Q: The starting design is a 65-residue minibinder: EYFNFNGFVKDMSKEDLKKVVEIAEKFFSKEYIAEVKKSGDKFLEKLVEFGLRPLEKYKEKLKAQ

Its target is the endonuclease subunit of the Holliday junction resolvasome RuvABC from Bacillota, or possibly one domain of it: MEGDFPDQGECHLNYIYGIDPSLSSTGVTIYDLETKRFVYIGSIQTTKIKSQKKRYHNALKLKHVYDSLSELKAKYPPTVIAIERGFSRFNTSTQVTYRVHGLINLLFYDVEQVYYPPKAIKEAVLSGNATKQQVQQAIKVLHLIRFVSEDESDSFAVCLTYLIKKDLIDYEKPALSNSEVRA

Folding the sequences together gives this model.
Amino acid sequence: MEGDFPDQGECHLNYIYGIDPSLSSTGVTIYDLETKRFVYIGSIQTTKIKSQKKRYHNALKLKHVYDSLSELKAKYPPTVIAIERGFSRFNTSTQVTYRVHGLINLLFYDVEQVYYPPKAIKEAVLSGNATKQQVQQAIKVLHLIRFVSEDESDSFAVCLTYLIKKDLIDYEKPALSNSEVRA
Amino acid sequence: EYFNFNGFVKDMSKEDLKKVVEIAEKFFSKEYIAEVKKSGDKFLEKLVEFGLRPLEKYKEKLKAQ
């Protein structure tokens, strides 16, 4: 049975994105499957973006997120993007975050998109019972990265979750008891 | 550019291995380790002990080159 095709004129897409969507500070981590390196860890900050008319602040922030992600997509063409998905609750911050999801869905329409709920990310990286702060601490210590912001750390966790679940990265984590992961 | 320190990359060049060891030794400074032990935080203590495992492996690999 024939199952393999060589690349025949297709763009070679070697990058995995982990994205933590947020209007104010979208975290992005990018992993290069070919070199097996994290080539980008950063956040897209919009808190200082203002308009003369207050009602346009969010539109300008959304545009900046879109433009920034567009530049990243051009520089690091993804084969997959992994995105954190929170539980839907009717509150203002959840609704604003879904507008950023919409931008991402549109921009990466031609790329496989995988969503992970927070508990799946915690479980892959450390433990499903861990706090978010414990997961952030674990990533810092286990990968020796002092993140500039929590959003960078969270995006790293999203990217790492995809890599672990697809068996694309060697990863070890400590065996922790419930008393060790719950404050 | 960041290495997968935790997974112990087998095909690391001597130059990259030296960088990883330098980064890890700076991160796990004596001051940091002492601060962790004084904290009484059992989670953090175990995490740091676990994080130190790859460092000794990398140092041994560097000496063998």

How does the binder sit?

A: Every structure and outcome here is computed, with nothing measured in a lab. The binder's opening loop runs past target Phe38, Ile169 and Asp170. Binder Ile23 and Phe27, on the first helix, and Phe28 just beyond it cover a hydrophobic patch at target Val141 and Leu144. The third helix lays Phe43, Leu47 and Phe50 along the target helix spanning Gln134 to Leu142 and the neighbouring loop around Pro174.

Q: What happens when the binder takes the mutations Phe3Glu and Phe43Arg?

A: The design ranks far lower, with no reliable placement on the target. Binder Phe3 originally rests against target Arg37, and Phe43 against target Leu126, Gln134 and Leu176. Replacing both rings with charges probably undoes that packing, though neither mutation can be blamed alone.

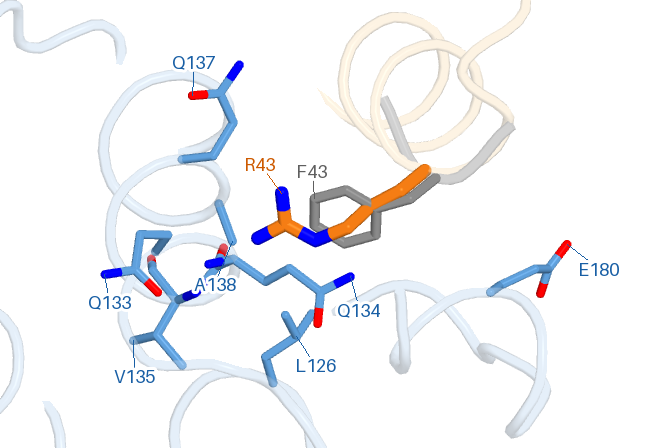
Phe43Arg is overlaid on the earlier pose near target Leu126 and Gln134, with the old side chain gray, the new one orange and target residues blue. In every panel, a dashed line is a polar contact in that particular model; the text follows the consensus of the predictions, so the two can differ.

Q: And Tyr32Asn with Phe50Ile?

A: This pair is predicted to be damaging. Binder position 32, on the second helix, only grazes the target either way. Phe50 spans target Leu142, Glu172, Lys173 and Pro174, whereas isoleucine reaches Pro174 and Leu176. The broad ring may be better at bridging the target's helix and loop.

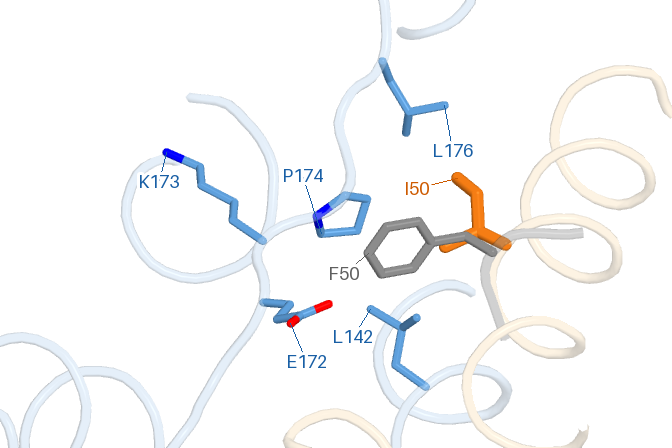
Phe50Ile is shown with target Leu142, Glu172, Pro174 and Leu176.

Q: What about Asn4Val, Phe43Lys and Val48Tyr?

A: They rank far below the start, and the pose is uncertain. Valine cannot make the side-chain hydrogen bond from binder Asn4 to the target Asp170 backbone. Lysine brings charge to a largely hydrophobic site, and tyrosine adds bulk beside target Val141. Any of these could contribute.

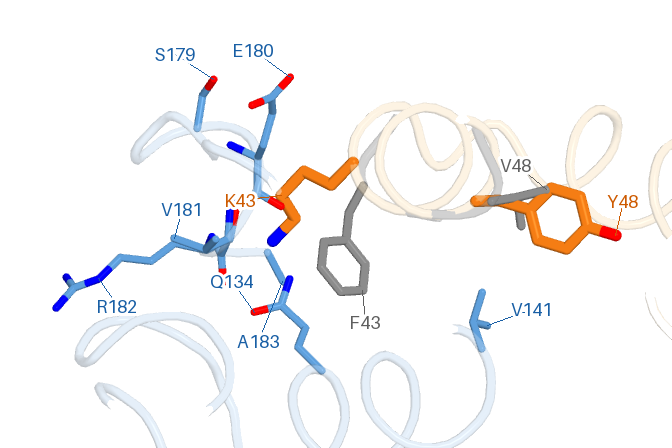
Phe43Lys and Val48Tyr are overlaid on the earlier pose near target Gln134, Val141 and Glu180.

Q: How does Phe28Val fare alone?

A: It is predicted to be severely damaging. The ring lies against target Val141 and Leu144, while valine makes no lasting contact. The binder's opening loop also loses hydrogen bonds to target Phe38 and Asp170, suggesting that this ring helps seat distant parts of the binder.

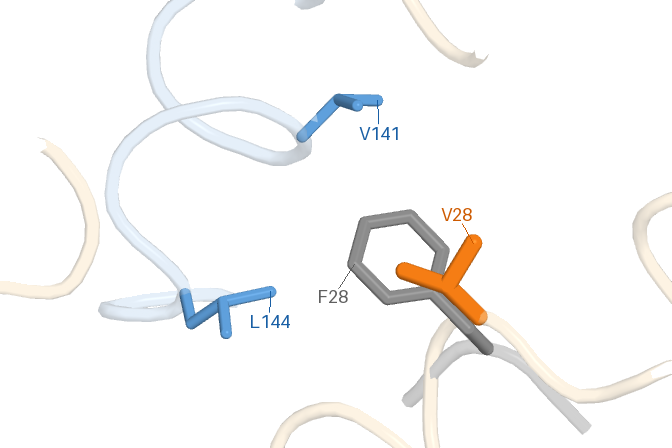
Phe28Val appears beside target Val141 and Leu144.

Q: What comes of Ile23Lys with Phe43Leu?

A: This step ranks higher and becomes the current lead. Binder Lys23 still packs against target Leu144 and adds a hydrogen bond to its backbone, as suits a long carbon chain tipped with an amine. Leu43 loses target Leu126 but keeps Gln134 and Leu176, and binder Lys46 and Leu47 now reach target Pro174. A ring thus seems dispensable at position 43, though the credit cannot be divided.

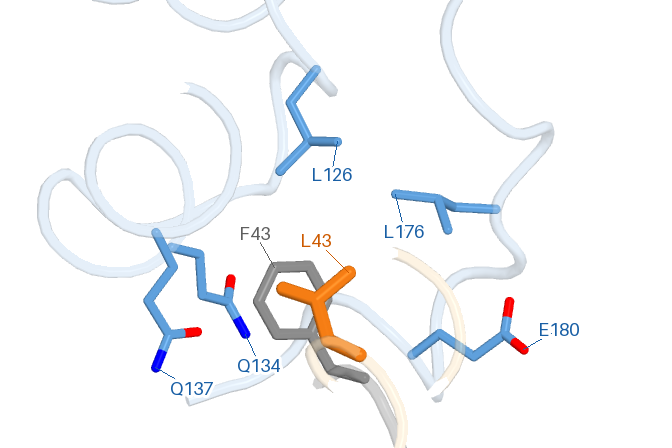
Phe43Leu is shown among target Leu126, Gln134 and Leu176.

Q: On that design, what do Asn4Glu and Lys57Met do?

A: They rank lower. Binder position 57, on the third helix, makes no stable contact in either form. Position 4 leaves target Ile169 and Asp170 for Phe38, His143 and Phe156, hydrogen bonding to the histidine. Placing a charge among those rings may cost more than the new contacts return.

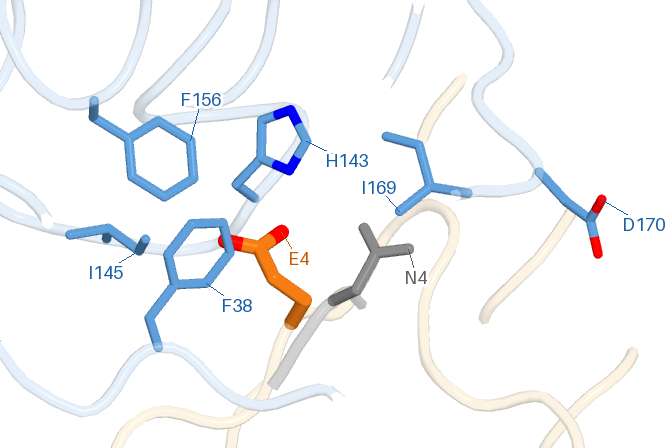
Asn4Glu is drawn with target Phe38, His143, Phe156 and Asp170.

Q: And Phe28Ala with Leu43His?

A: The pair is predicted to be highly damaging, and no dependable pose emerges. Alanine removes the ring covering target Val141 and Leu144, echoing Phe28Val. Histidine puts a more polar group where leucine meets target Leu176, which may add to the harm.

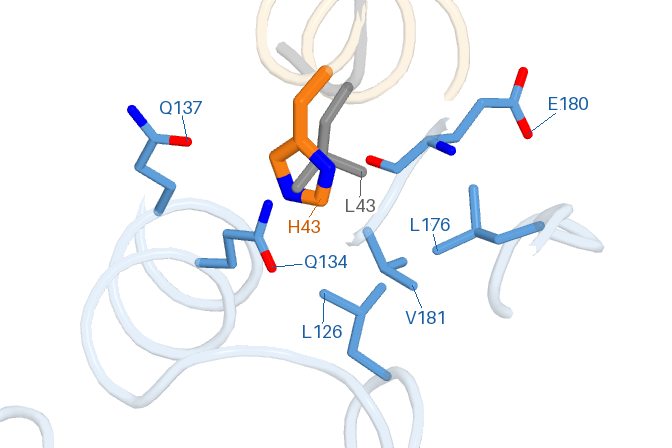
Leu43His is overlaid on the earlier pose near target Gln134 and Leu176.

Q: What does Glu1Gln do?

A: It is predicted to be tolerated, ranking about level, and is not kept. At the binder's tip, glutamate skims target Phe38, while glutamine lies against target Arg37 and Val39. These contacts seem to matter little.

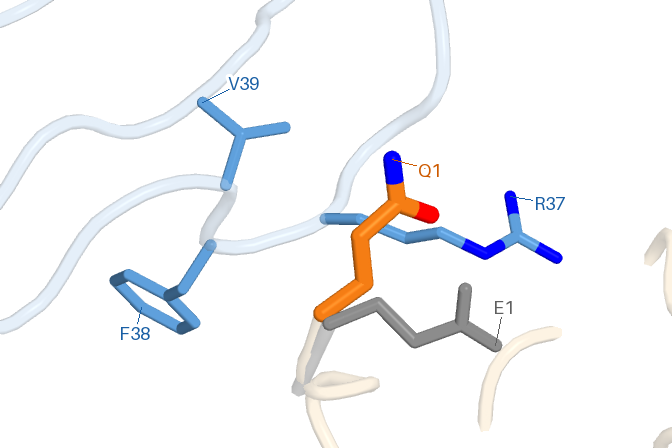
Glu1Gln appears with target Arg37, Phe38 and Val39.

Q: How about Asn4Ser?

A: Serine ranks lower. It hydrogen bonds to target His143 but gives up asparagine's packing against target Ile169 and its bond to the Asp170 backbone. Polarity alone appears insufficient here, and reach may matter too.

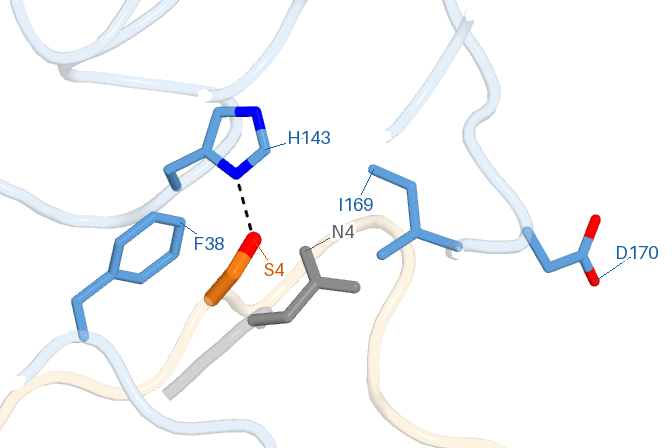
Asn4Ser is shown with target His143, Ile169 and Asp170.

Q: What follows from Lys26Arg, Phe27Lys and Pro54Leu?

A: Together they are predicted to be advantageous, and all three enter the current lead. Binder Lys27 gives up the ring's contacts with target Leu144 and Arg146, keeps Val141 and hydrogen bonds to the Lys140 backbone. Arg26 has no lasting partner, while Leu54 brushes target Glu172 and may steady the third helix by replacing proline. The opening loop also shifts, with binder Asn4 leaving target Asp170 and binder Asp11 meeting target Lys36.

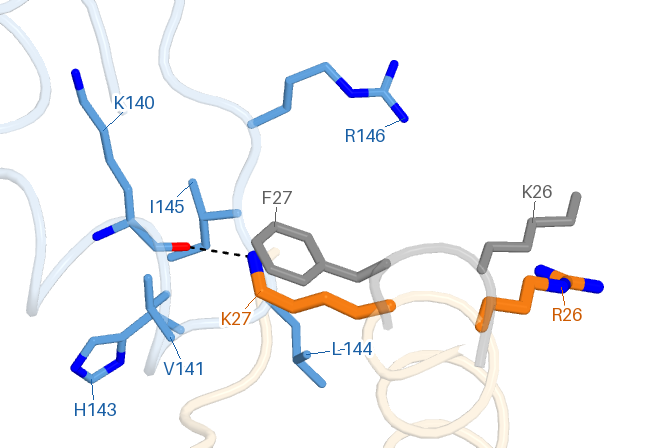
Phe27Lys and Lys26Arg are drawn with target Lys140, Val141 and Leu144.

Q: What if Asn6Tyr accompanies the reversal Lys27Phe?

A: That ranks below the current lead. Binder Tyr6 packs against target Leu142 and Tyr171 but loses hydrogen bonds to the backbones of Leu142 and Glu172. Phe27 regains target Leu144 and Arg146 at the cost of the Lys140 bond. Both mutations swap hydrogen bonding for packing, apparently a poor trade overall.

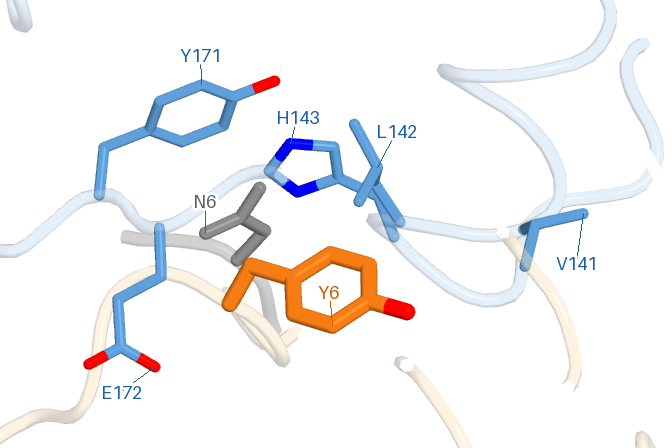
Asn6Tyr appears beside target Leu142, Tyr171 and Glu172.

Q: And Phe8Met with Lys23Glu?

A: The ranking is essentially unchanged, and neither is carried forward. Binder position 8 is peripheral in this pose, grazing target Ile169 before and Asp170 after. Glu23 has less contact with target Leu144, while binder Glu1 gains a salt bridge to target Arg37, perhaps offsetting that.

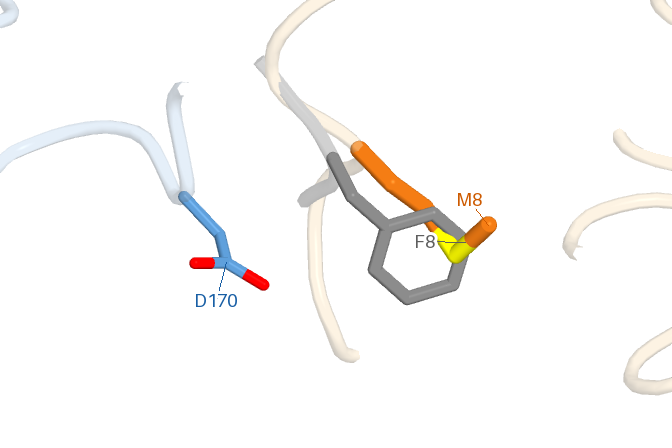
Phe8Met is shown near target Asp170.

Q: How do Asn4Ile, Gly7Gln and Asp41Gln fare?

A: This step is predicted to be damaging. Binder Ile4 adds packing against target His143, and Gln7 against target Ile169. However, Gln41, in the loop before the third helix, loses aspartate's hydrogen bond to target Gln137, and binder Asn6 loses its backbone bond to target Leu142. Those losses may outweigh the added packing.

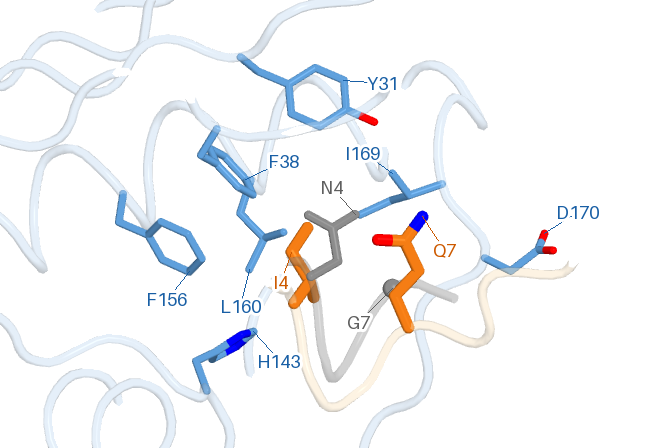
Asn4Ile and Gly7Gln are drawn with target Phe38, His143 and Ile169.

Q: What about Phe3Pro?

A: It ranks higher and joins the current lead. Its own contacts do not explain why: phenylalanine by now only skims target Leu144 and Ile145, and proline has no steady partner. Next door, though, binder Asn4 gains hydrogen bonds to target His143 and the Leu144 backbone, even as binder Asn6 loses its bond to target Leu142. Proline's restricted backbone may hold the loop in a more suitable shape.

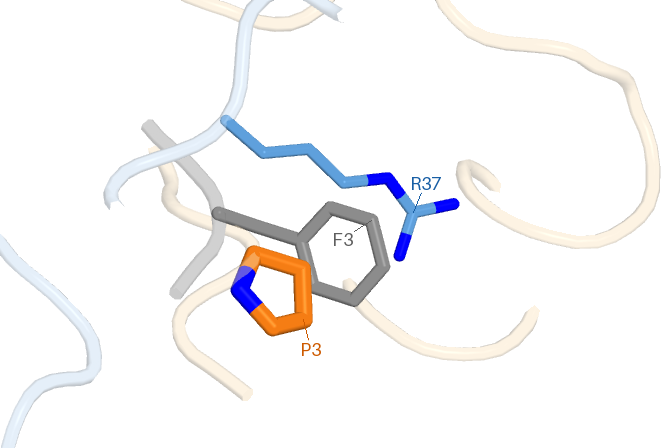
Phe3Pro is shown with target Arg37.

Q: What does Asn6Tyr do by itself here?

A: It ranks far lower. Binder position 6 keeps its contact with target Tyr171 and its bond to the Glu172 backbone, and gains packing that includes Leu142 and His143. Yet binder Asn4 loses its packing against target His143 and Ile145 and its bond to Leu144. The bulky ring seems to displace its neighbour.

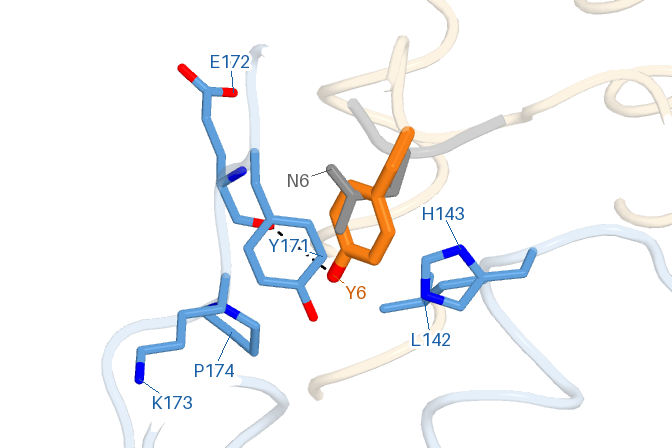
Asn6Tyr appears among target Leu142, His143, Tyr171 and Glu172.

Q: And Phe5Leu, Lys27Arg and Asp41Lys?

A: The combination is predicted to be strongly damaging. Binder Leu5 keeps target Leu144 but loses Leu142. In the current lead, Lys27 bonds to the backbones of target Lys140, Val141 and His143; arginine retains only the Lys140 bond. Binder Lys41 loses the link to target Gln137. With several sites disturbed, no single cause stands out.

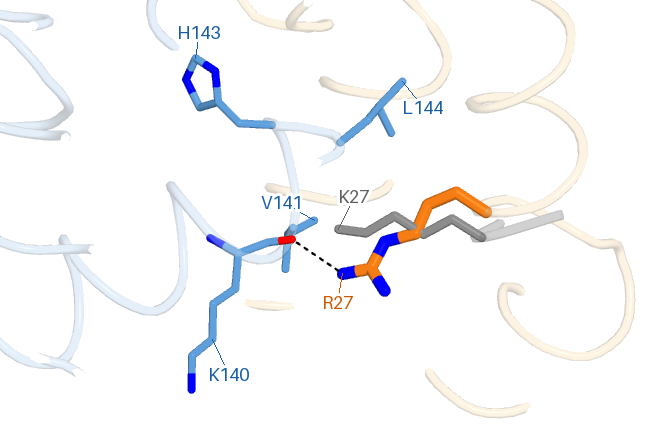
Lys27Arg is drawn with target Lys140, Val141, His143 and Leu144.

Q: What is the effect of Phe8Asn?

A: It ranks lower. Binder Phe8, peripheral earlier, now nestles among target Tyr31, Phe38, Leu160, Leu163 and Ile169. Asparagine keeps Ile169 and hydrogen bonds to Tyr31 and the Asp170 backbone, but probably cannot replace a ring in so hydrophobic a pocket. Binder Asn4 loses contacts as well.

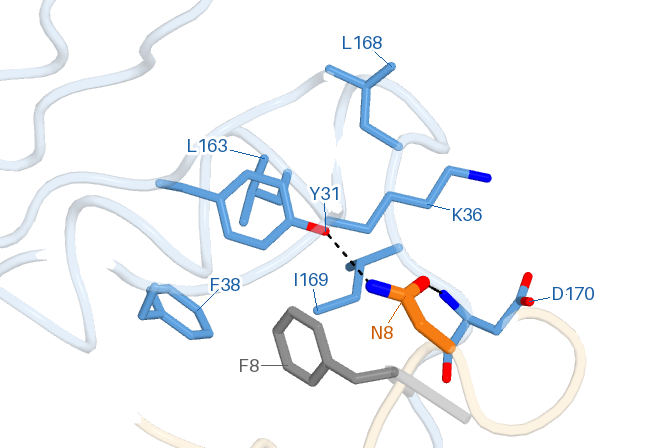
Phe8Asn is shown with target Tyr31, Phe38, Leu163 and Ile169.

Q: Which design ranks highest overall?

A: The one carrying Phe3Pro, Ile23Lys, Lys26Arg, Phe27Lys, Phe43Leu and Pro54Leu. It ranks far above the start, with a confidently predicted interface: EYPNFNGFVKDMSKEDLKKVVEKAERKFSKEYIAEVKKSGDKLLEKLVEFGLRLLEKYKEKLKAQ

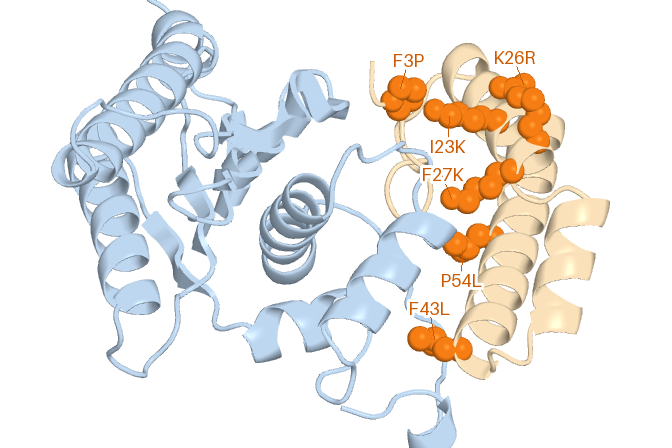
The whole final complex shows the target in pale blue, the binder in pale orange and the changed side chains as orange spheres.

Q: What does this target want from a binder?

A: The predictions favor hydrophobic cover around target Val141, Leu142 and Leu144, supplied by binder Phe5, Phe28, Leu47 and Phe50, with the clearest case for a large side chain at 28. They also favor a ring at binder position 8 once it occupies the pocket by target Tyr31, and a nonpolar residue such as leucine at 43.

Around that core they favor hydrogen bonds, largely to the target's backbone. Binder Asn4 and Asn6 provide them after Pro3, as do Lys23 and Lys27, while Asp41 reaches target Gln137. Support for the lysines and aspartate comes only from combined mutations.

They disfavor shrinking binder Phe28, replacing Asn4 or putting tyrosine at 6, and every combination with arginine, lysine or histidine at 43 ranks far lower. Extra contacts at one position appear to be a poor bargain when they unseat the rest of the opening loop.